# Designing a minibinder for a RelE/StbE toxin

How can a small helical protein cover hydrophobic side chains while accommodating the charges around them? That is the problem posed by this site on a RelE/StbE family toxin from a Spirochaetota bacterium, where a strand and a helix present nonpolar groups beside lysines, arginines and aspartates.

Target: MYTLIYDNDALKVLKRMDKQDRRLIIDSLDKLILSYTPALEMELSKTGKLKKLKGQWAGFYRLHFRSFLIIYKKYKDKLVILIVRIGNRKDVYR

Starting binder (87 residues): MSEEARRRYEAIFEIIDELGEETGNPRLAEELKEFAREQMEAGMVSLEAIKGILLIIIARFARNAGFSDELEDRLIRLYERRLEAVQ

All structures and outcomes here are computed from modelled interfaces, not measured. Each step alters the best design so far, called the incumbent. Residues numbered 35 to 73 below belong to the binder, and all others to the target.

## Step 1: L55W, D69W, E72Y

Problem: What happens when helices 3 and 4 receive three aromatic substitutions?

Solution: The set is computed to be strongly unfavorable. L55 lay against target K15 and R22, while D69 and E72 formed salt bridges with R23. No reliable pose emerges, perhaps because of added bulk or lost charge.

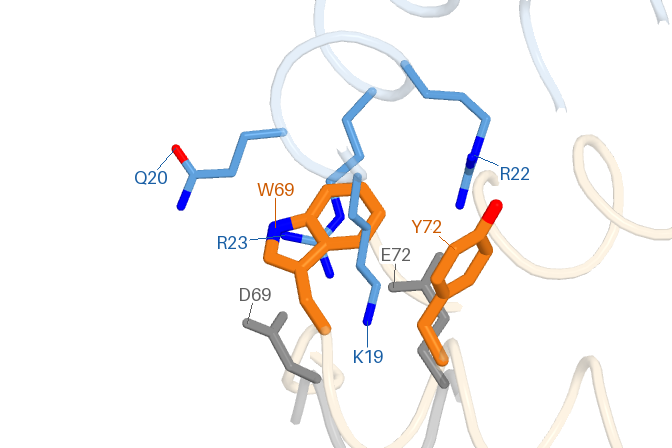
D69W and E72Y, overlaid on the earlier pose near K19, R22 and R23, with old side chains gray, new ones orange and target residues blue. Dashes in these pictures mark polar contacts in a single prediction; only those that persist from model to model count as bonds in the text.

## Step 2: F35I

Problem: Can isoleucine replace phenylalanine in helix 2?

Solution: This substitution is computed to be highly unfavorable. F35 rested on target Y6, and without it the model cannot place the binder confidently. A branched aliphatic group probably cannot reproduce the ring's broad contact.

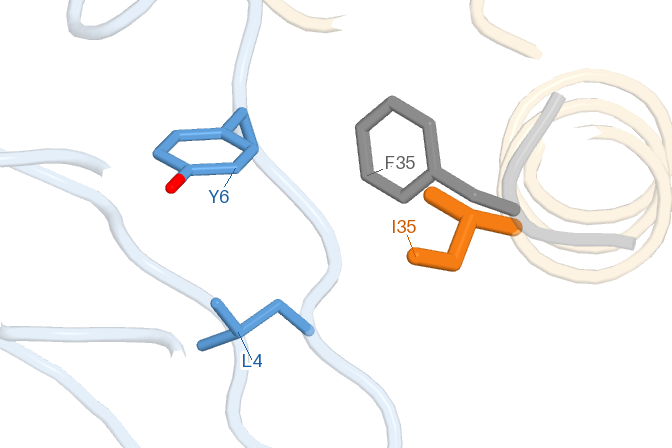
F35I beside target L4 and Y6.

## Step 3: A42L, L55V, D69E

Problem: How do conservative substitutions across three helices fare?

Solution: Together they are computed to be very unfavorable. The binder docks differently: position 42 moves from target I5 to L11, position 55 leaves K15 and R22 for Y75, K78 and V80, and E69 has no lasting partner. No single cause is isolated.

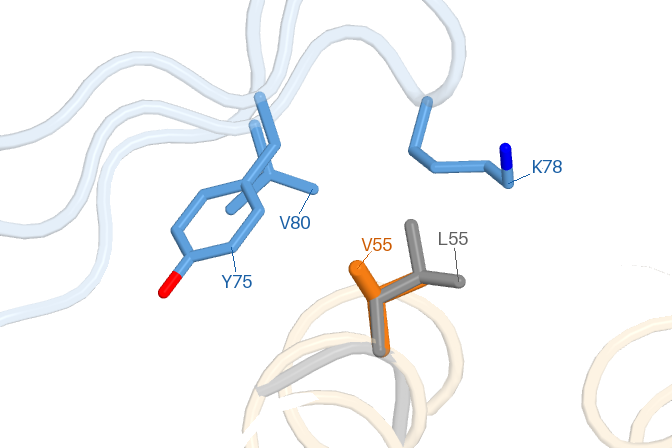
L55V near target Y75, K78 and V80, with the old binder overlaid on the new pose.

## Step 4: E38D

Problem: What does shortening an acid in helix 2 do?

Solution: E38D is computed to be favorable and becomes the incumbent. Position 38 gives up a salt bridge with target K78 and touches T3 instead, an exchange that does not readily explain the gain.

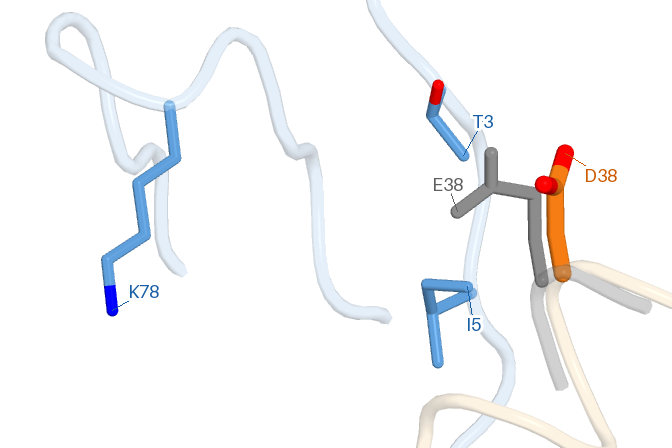
E38D with target T3, I5 and K78.

## Step 5: E48I, I56V, A62Q

Problem: How does helix 3 respond to these substitutions?

Solution: The result is computed to be sharply unfavorable, with no dependable pose. E48 paired with target K15, I56 nestled among Y6, L14 and I26, and A62 only grazed R23. Removing a charge or shrinking a hydrophobic anchor could each be responsible.

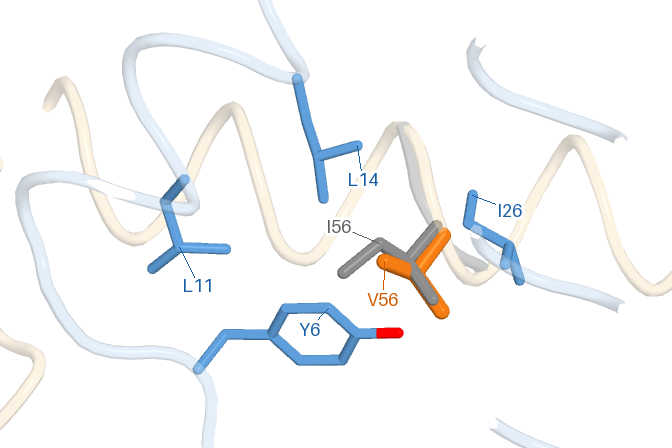
I56V overlaid on the earlier pose, among target Y6, L11, L14 and I26.

## Step 6: A42V, K51E, A59H

Problem: What follows from enlarging two alanines and reversing a charge?

Solution: The combination is computed to be favorable and is carried forward. V42 stays on target I5. K51 brushed the like-charged K15, whereas E51 forms a salt bridge with it. A59 scarcely reached I26, but H59 lies against R23, I26 and D27 and hydrogen-bonds to D27. Charge matching and fuller packing plausibly both contribute.

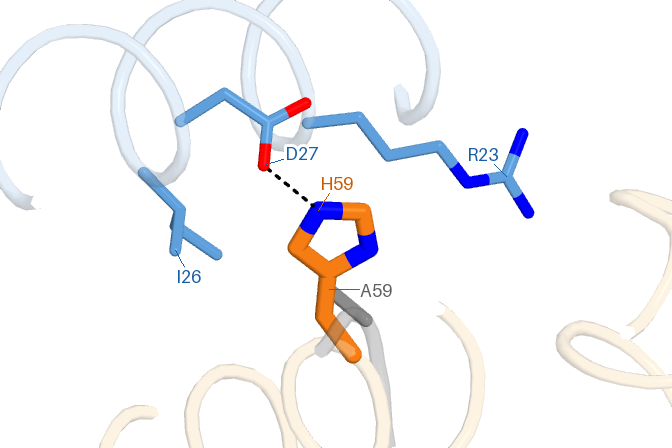
A59H with target R23, I26 and D27.

## Step 7: F35I, E48W, D69L

Problem: What is the effect of three hydrophobic substitutions?

Solution: They are computed to be heavily unfavorable, and the pose becomes uncertain. The ring against target Y6 disappears, along with the acids that paired with R16 (E48) and R23 (D69). F35I was damaging alone, so little can be concluded about the others.

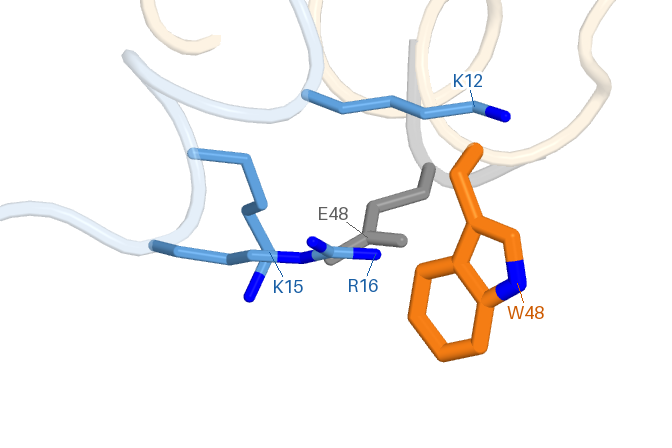
E48W overlaid on the earlier pose, beside target K12, K15 and R16.

## Step 8: D38E, S46E, L55P

Problem: What if position 38 reverts, the loop gains an acid and helix 3 a proline?

Solution: This trio is computed to be favorable and gives the new incumbent. S46 hardly met target N8 and K12; E46 hydrogen-bonds to the first and forms a salt bridge with the second. The V45 backbone also bonds to N8. P55 keeps R22 but loses K15, and E38 only skims T3 and I5. A better-anchored loop may outweigh the proline's usual cost to a helix.

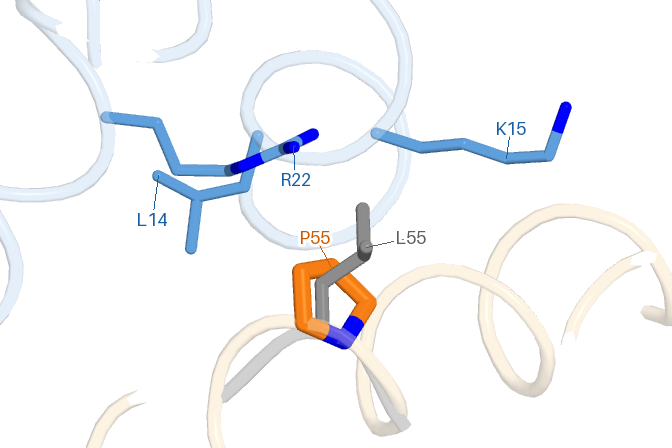
L55P with target L14, K15 and R22.

## Step 9: Q39I, I56F, D73F

Problem: How do these nonpolar replacements in three helices compare with the incumbent?

Solution: They are computed to be far less favorable, yielding no trustworthy pose. Q39 hydrogen-bonded to the target Y6 backbone and D73 paired with K19 and R23, roles that hydrocarbons cannot fill. F56 may also crowd Y6, L14 and I26.

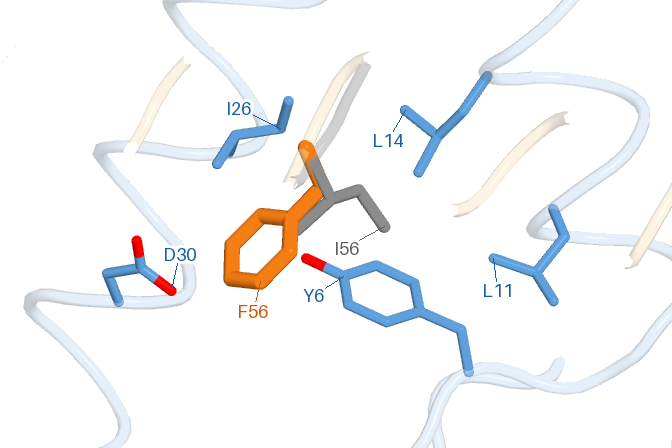
I56F overlaid on the earlier pose, among target Y6, L14 and I26.

## Step 10: R60N

Problem: Can asparagine stand in for arginine in helix 3?

Solution: The swap is computed to be strongly unfavorable. R60 formed a salt bridge with target D30, which the short, neutral N60 hardly reaches. Both length and charge probably matter.

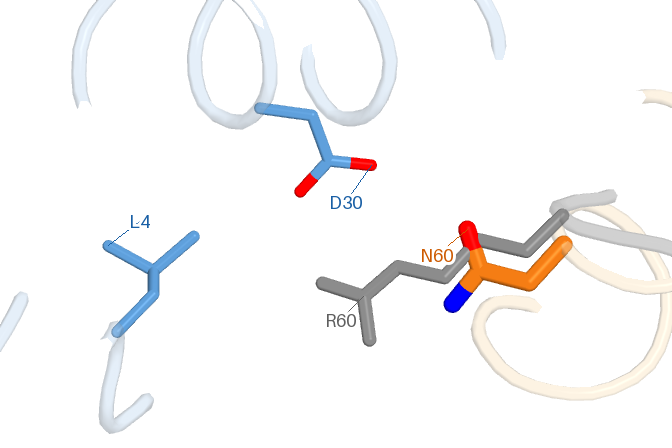
R60N with target L4 and D30.

## Step 11: E38T, M44L, E46D

Problem: What comes of shorter side chains in helix 2 and the loop?

Solution: The net effect is computed to be about neutral, so the incumbent stays. T38 settles on target I5. M44 covered Y6, D7 and N8, while L44 only grazes N8. D46 loses the N8 hydrogen bond but keeps the K12 salt bridge, which may be enough.

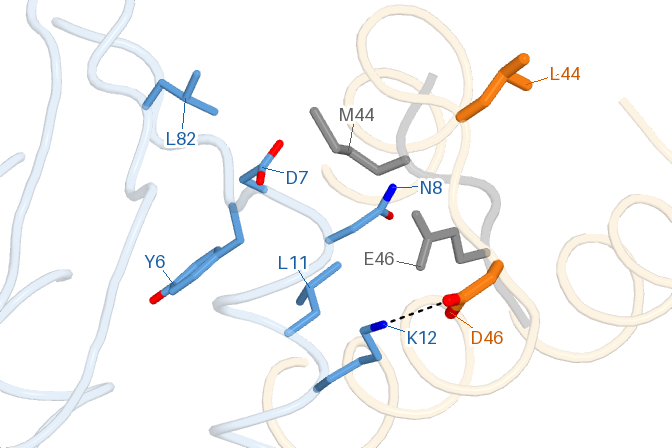
M44L and E46D near target Y6, D7, N8 and K12.

## Step 12: M44L, D69Q, D73E

Problem: How does M44L fare alongside two helix 4 substitutions?

Solution: This grouping is computed to be very unfavorable and has no convincing pose. D69 paired with target R23, and D73 with K19 and R23. Since M44L was tolerated in step 11, suspicion falls on neutralizing one acid and lengthening the other.

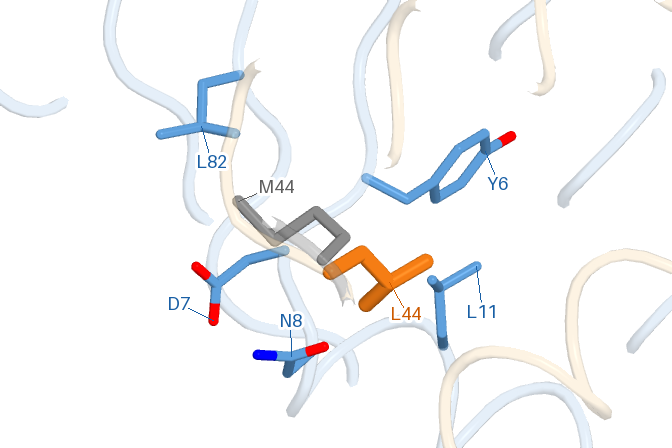
M44L overlaid on the earlier pose, near target Y6, D7 and N8.

## Step 13: G43S, M44K, E72D

Problem: What do a more polar loop and a shorter helix 4 acid produce?

Solution: The outcome is computed to be severely unfavorable. The binder shifts: positions 43 and 44 leave target N8, position 72 leaves R23, and none finds a stable partner. Lysine may be ill suited to the spot methionine covered, though it is not tested alone.

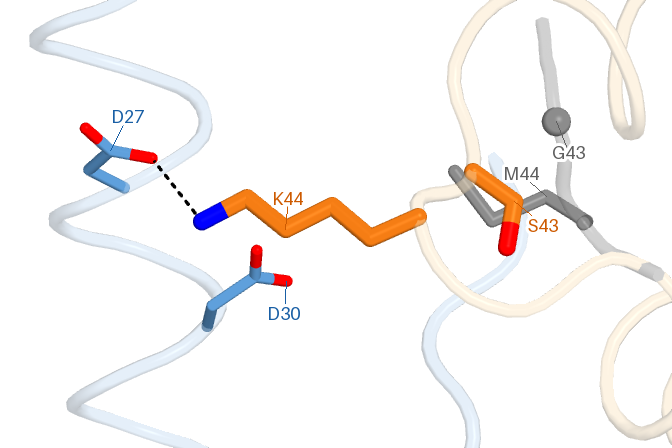
M44K and G43S with target D27 and D30, the old binder overlaid on the new pose.

## Step 14: M44V

Problem: Can valine replace the loop methionine?

Solution: M44V is computed to be roughly neutral and is not kept. V44 contacts target D7 and L11 rather than Y6, D7 and N8. A hydrogen bond to N8 from the G43 backbone replaces that from E46, suggesting an adaptable loop.

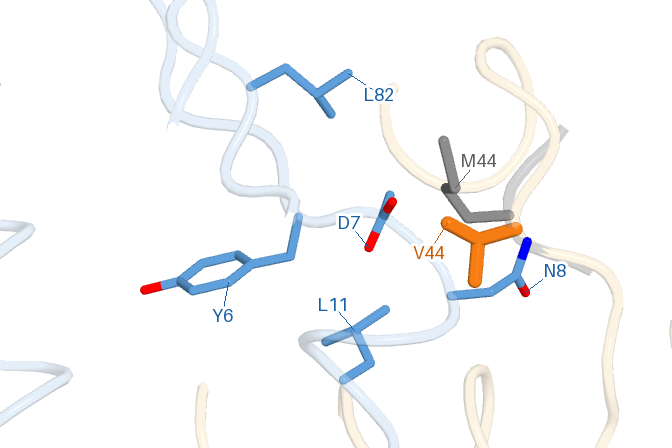
M44V among target Y6, D7, N8 and L11.

## Step 15: V42L, M44Y, G52E

Problem: What happens with larger side chains in and around the loop?

Solution: Enlargement is computed to be unfavorable. L42 still only brushes target I5, plus V80. Y44 reaches L82 and makes a backbone bond with N8, and E52 meets K12 and K15, which glycine scarcely could. However, V45 and E46 lose their N8 hydrogen bonds, possibly because bulk displaces the loop.

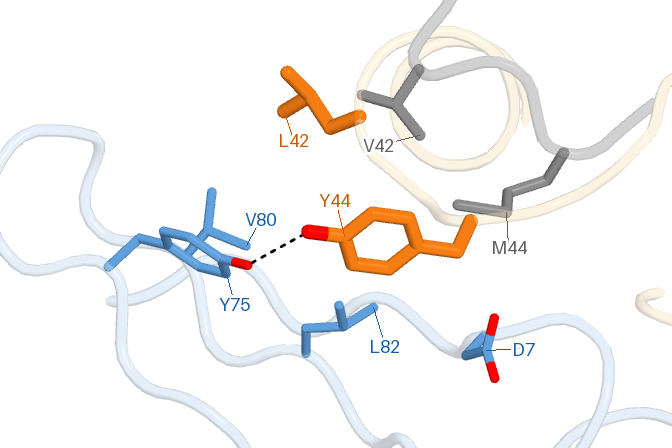
M44Y and V42L near target D7, V80 and L82, with the old binder overlaid on the new pose.

## Step 16: D69S

Problem: Can serine take over from aspartate at position 69?

Solution: D69S is computed to be highly unfavorable. Serine still touches target R23 but cannot form the salt bridge. E72 picks one up, yet R63 loses its bridge to D30 and the loop's N8 bonds break. The aspartate may help position the whole binder.

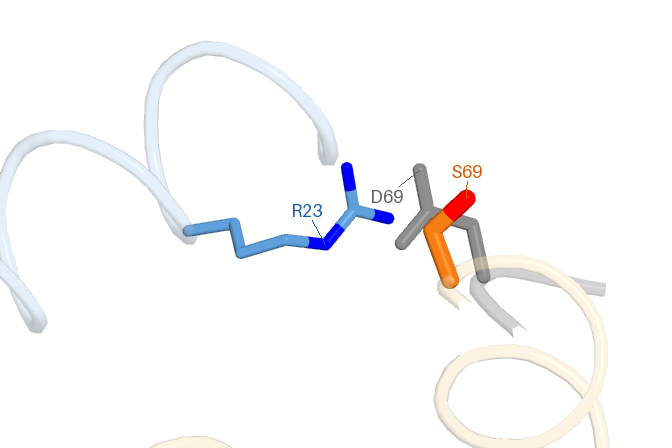
D69S beside target R23.

## Step 17: V42A, A49N, R63K

Problem: How does a reversion fare with two helix 3 substitutions?

Solution: The three are computed to be unfavorable. A42 rests on target I5, and N49 hydrogen-bonds to N8 but gives up alanine's contact with L11. R63 bridged D27 and D30, whereas K63 holds only D27 and approaches the like-charged K31. Either loss could account for the decline.

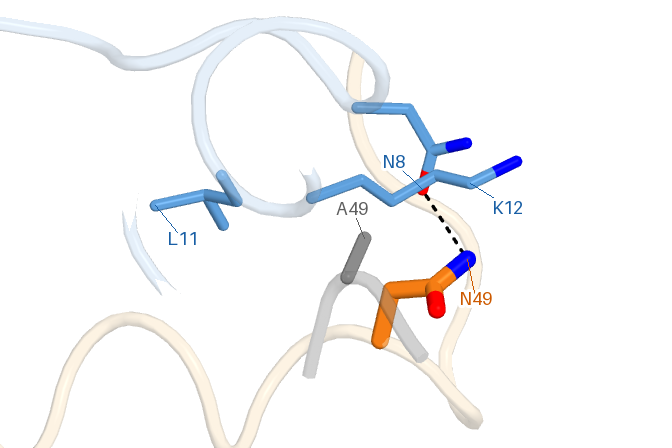
A49N with target N8, L11 and K12.

## Step 18: D73Q

Problem: What does exchanging this helix 4 acid for an amide do?

Solution: It is computed to be strongly unfavorable. Q73 still lies against target K19, but the salt bridges to K19 and R23 are gone, pointing to a need for negative charge.

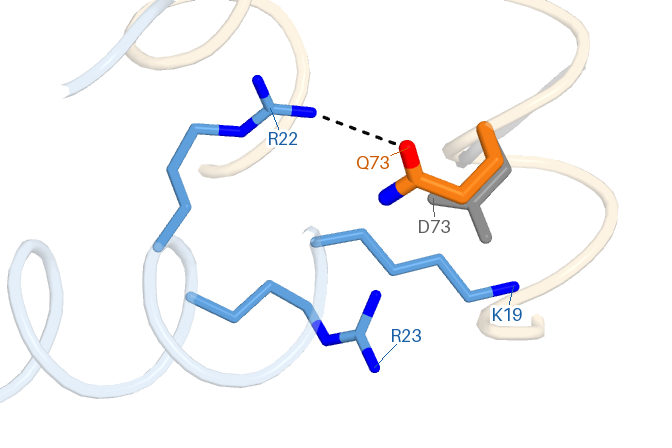
D73Q with target K19, R22 and R23.

## The resulting design

The best design is the incumbent from step 8, carrying A42V, S46E, K51E, L55P and A59H, with position 38 back to glutamate. It is computed to be far more favorable than the start, with a confidently predicted interface.

Final binder: MSEEARRRYEAIFEIIDELGEETGNPRLAEELKEFAREQMEVGMVELEAIEGILPIIIHRFARNAGFSDELEDRLIRLYERRLEAVQ

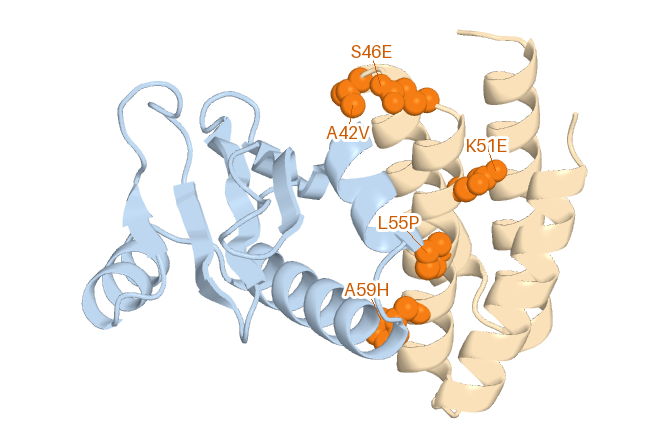
The final complex, with the target pale blue, the binder pale orange and side chains that differ from the start as orange spheres.

## What this target wants

The predictions favor a hydrophobic center framed by matched charges. Single substitutions give the firmest evidence: an aromatic F35 against target Y6, a long, positive R60 facing D30, and aspartates at 69 and 73 facing R23 and K19.

Grouped substitutions suggest, less certainly, keeping I56 among target Y6, L14 and I26, Q39 bonded to the strand backbone, H59 against D27, and R63 spanning D27 and D30. Acids at 46, 48 and 51 complement K12, R16 and K15. Position 38 is fairly permissive, and 44 accepts methionine, leucine or valine.

The changes to avoid, by these predictions, are neutralizing the key salt bridges and removing the ring at 35. Resizing I56 or placing lysine or tyrosine at 44 also looks risky, though each was tried only with other substitutions.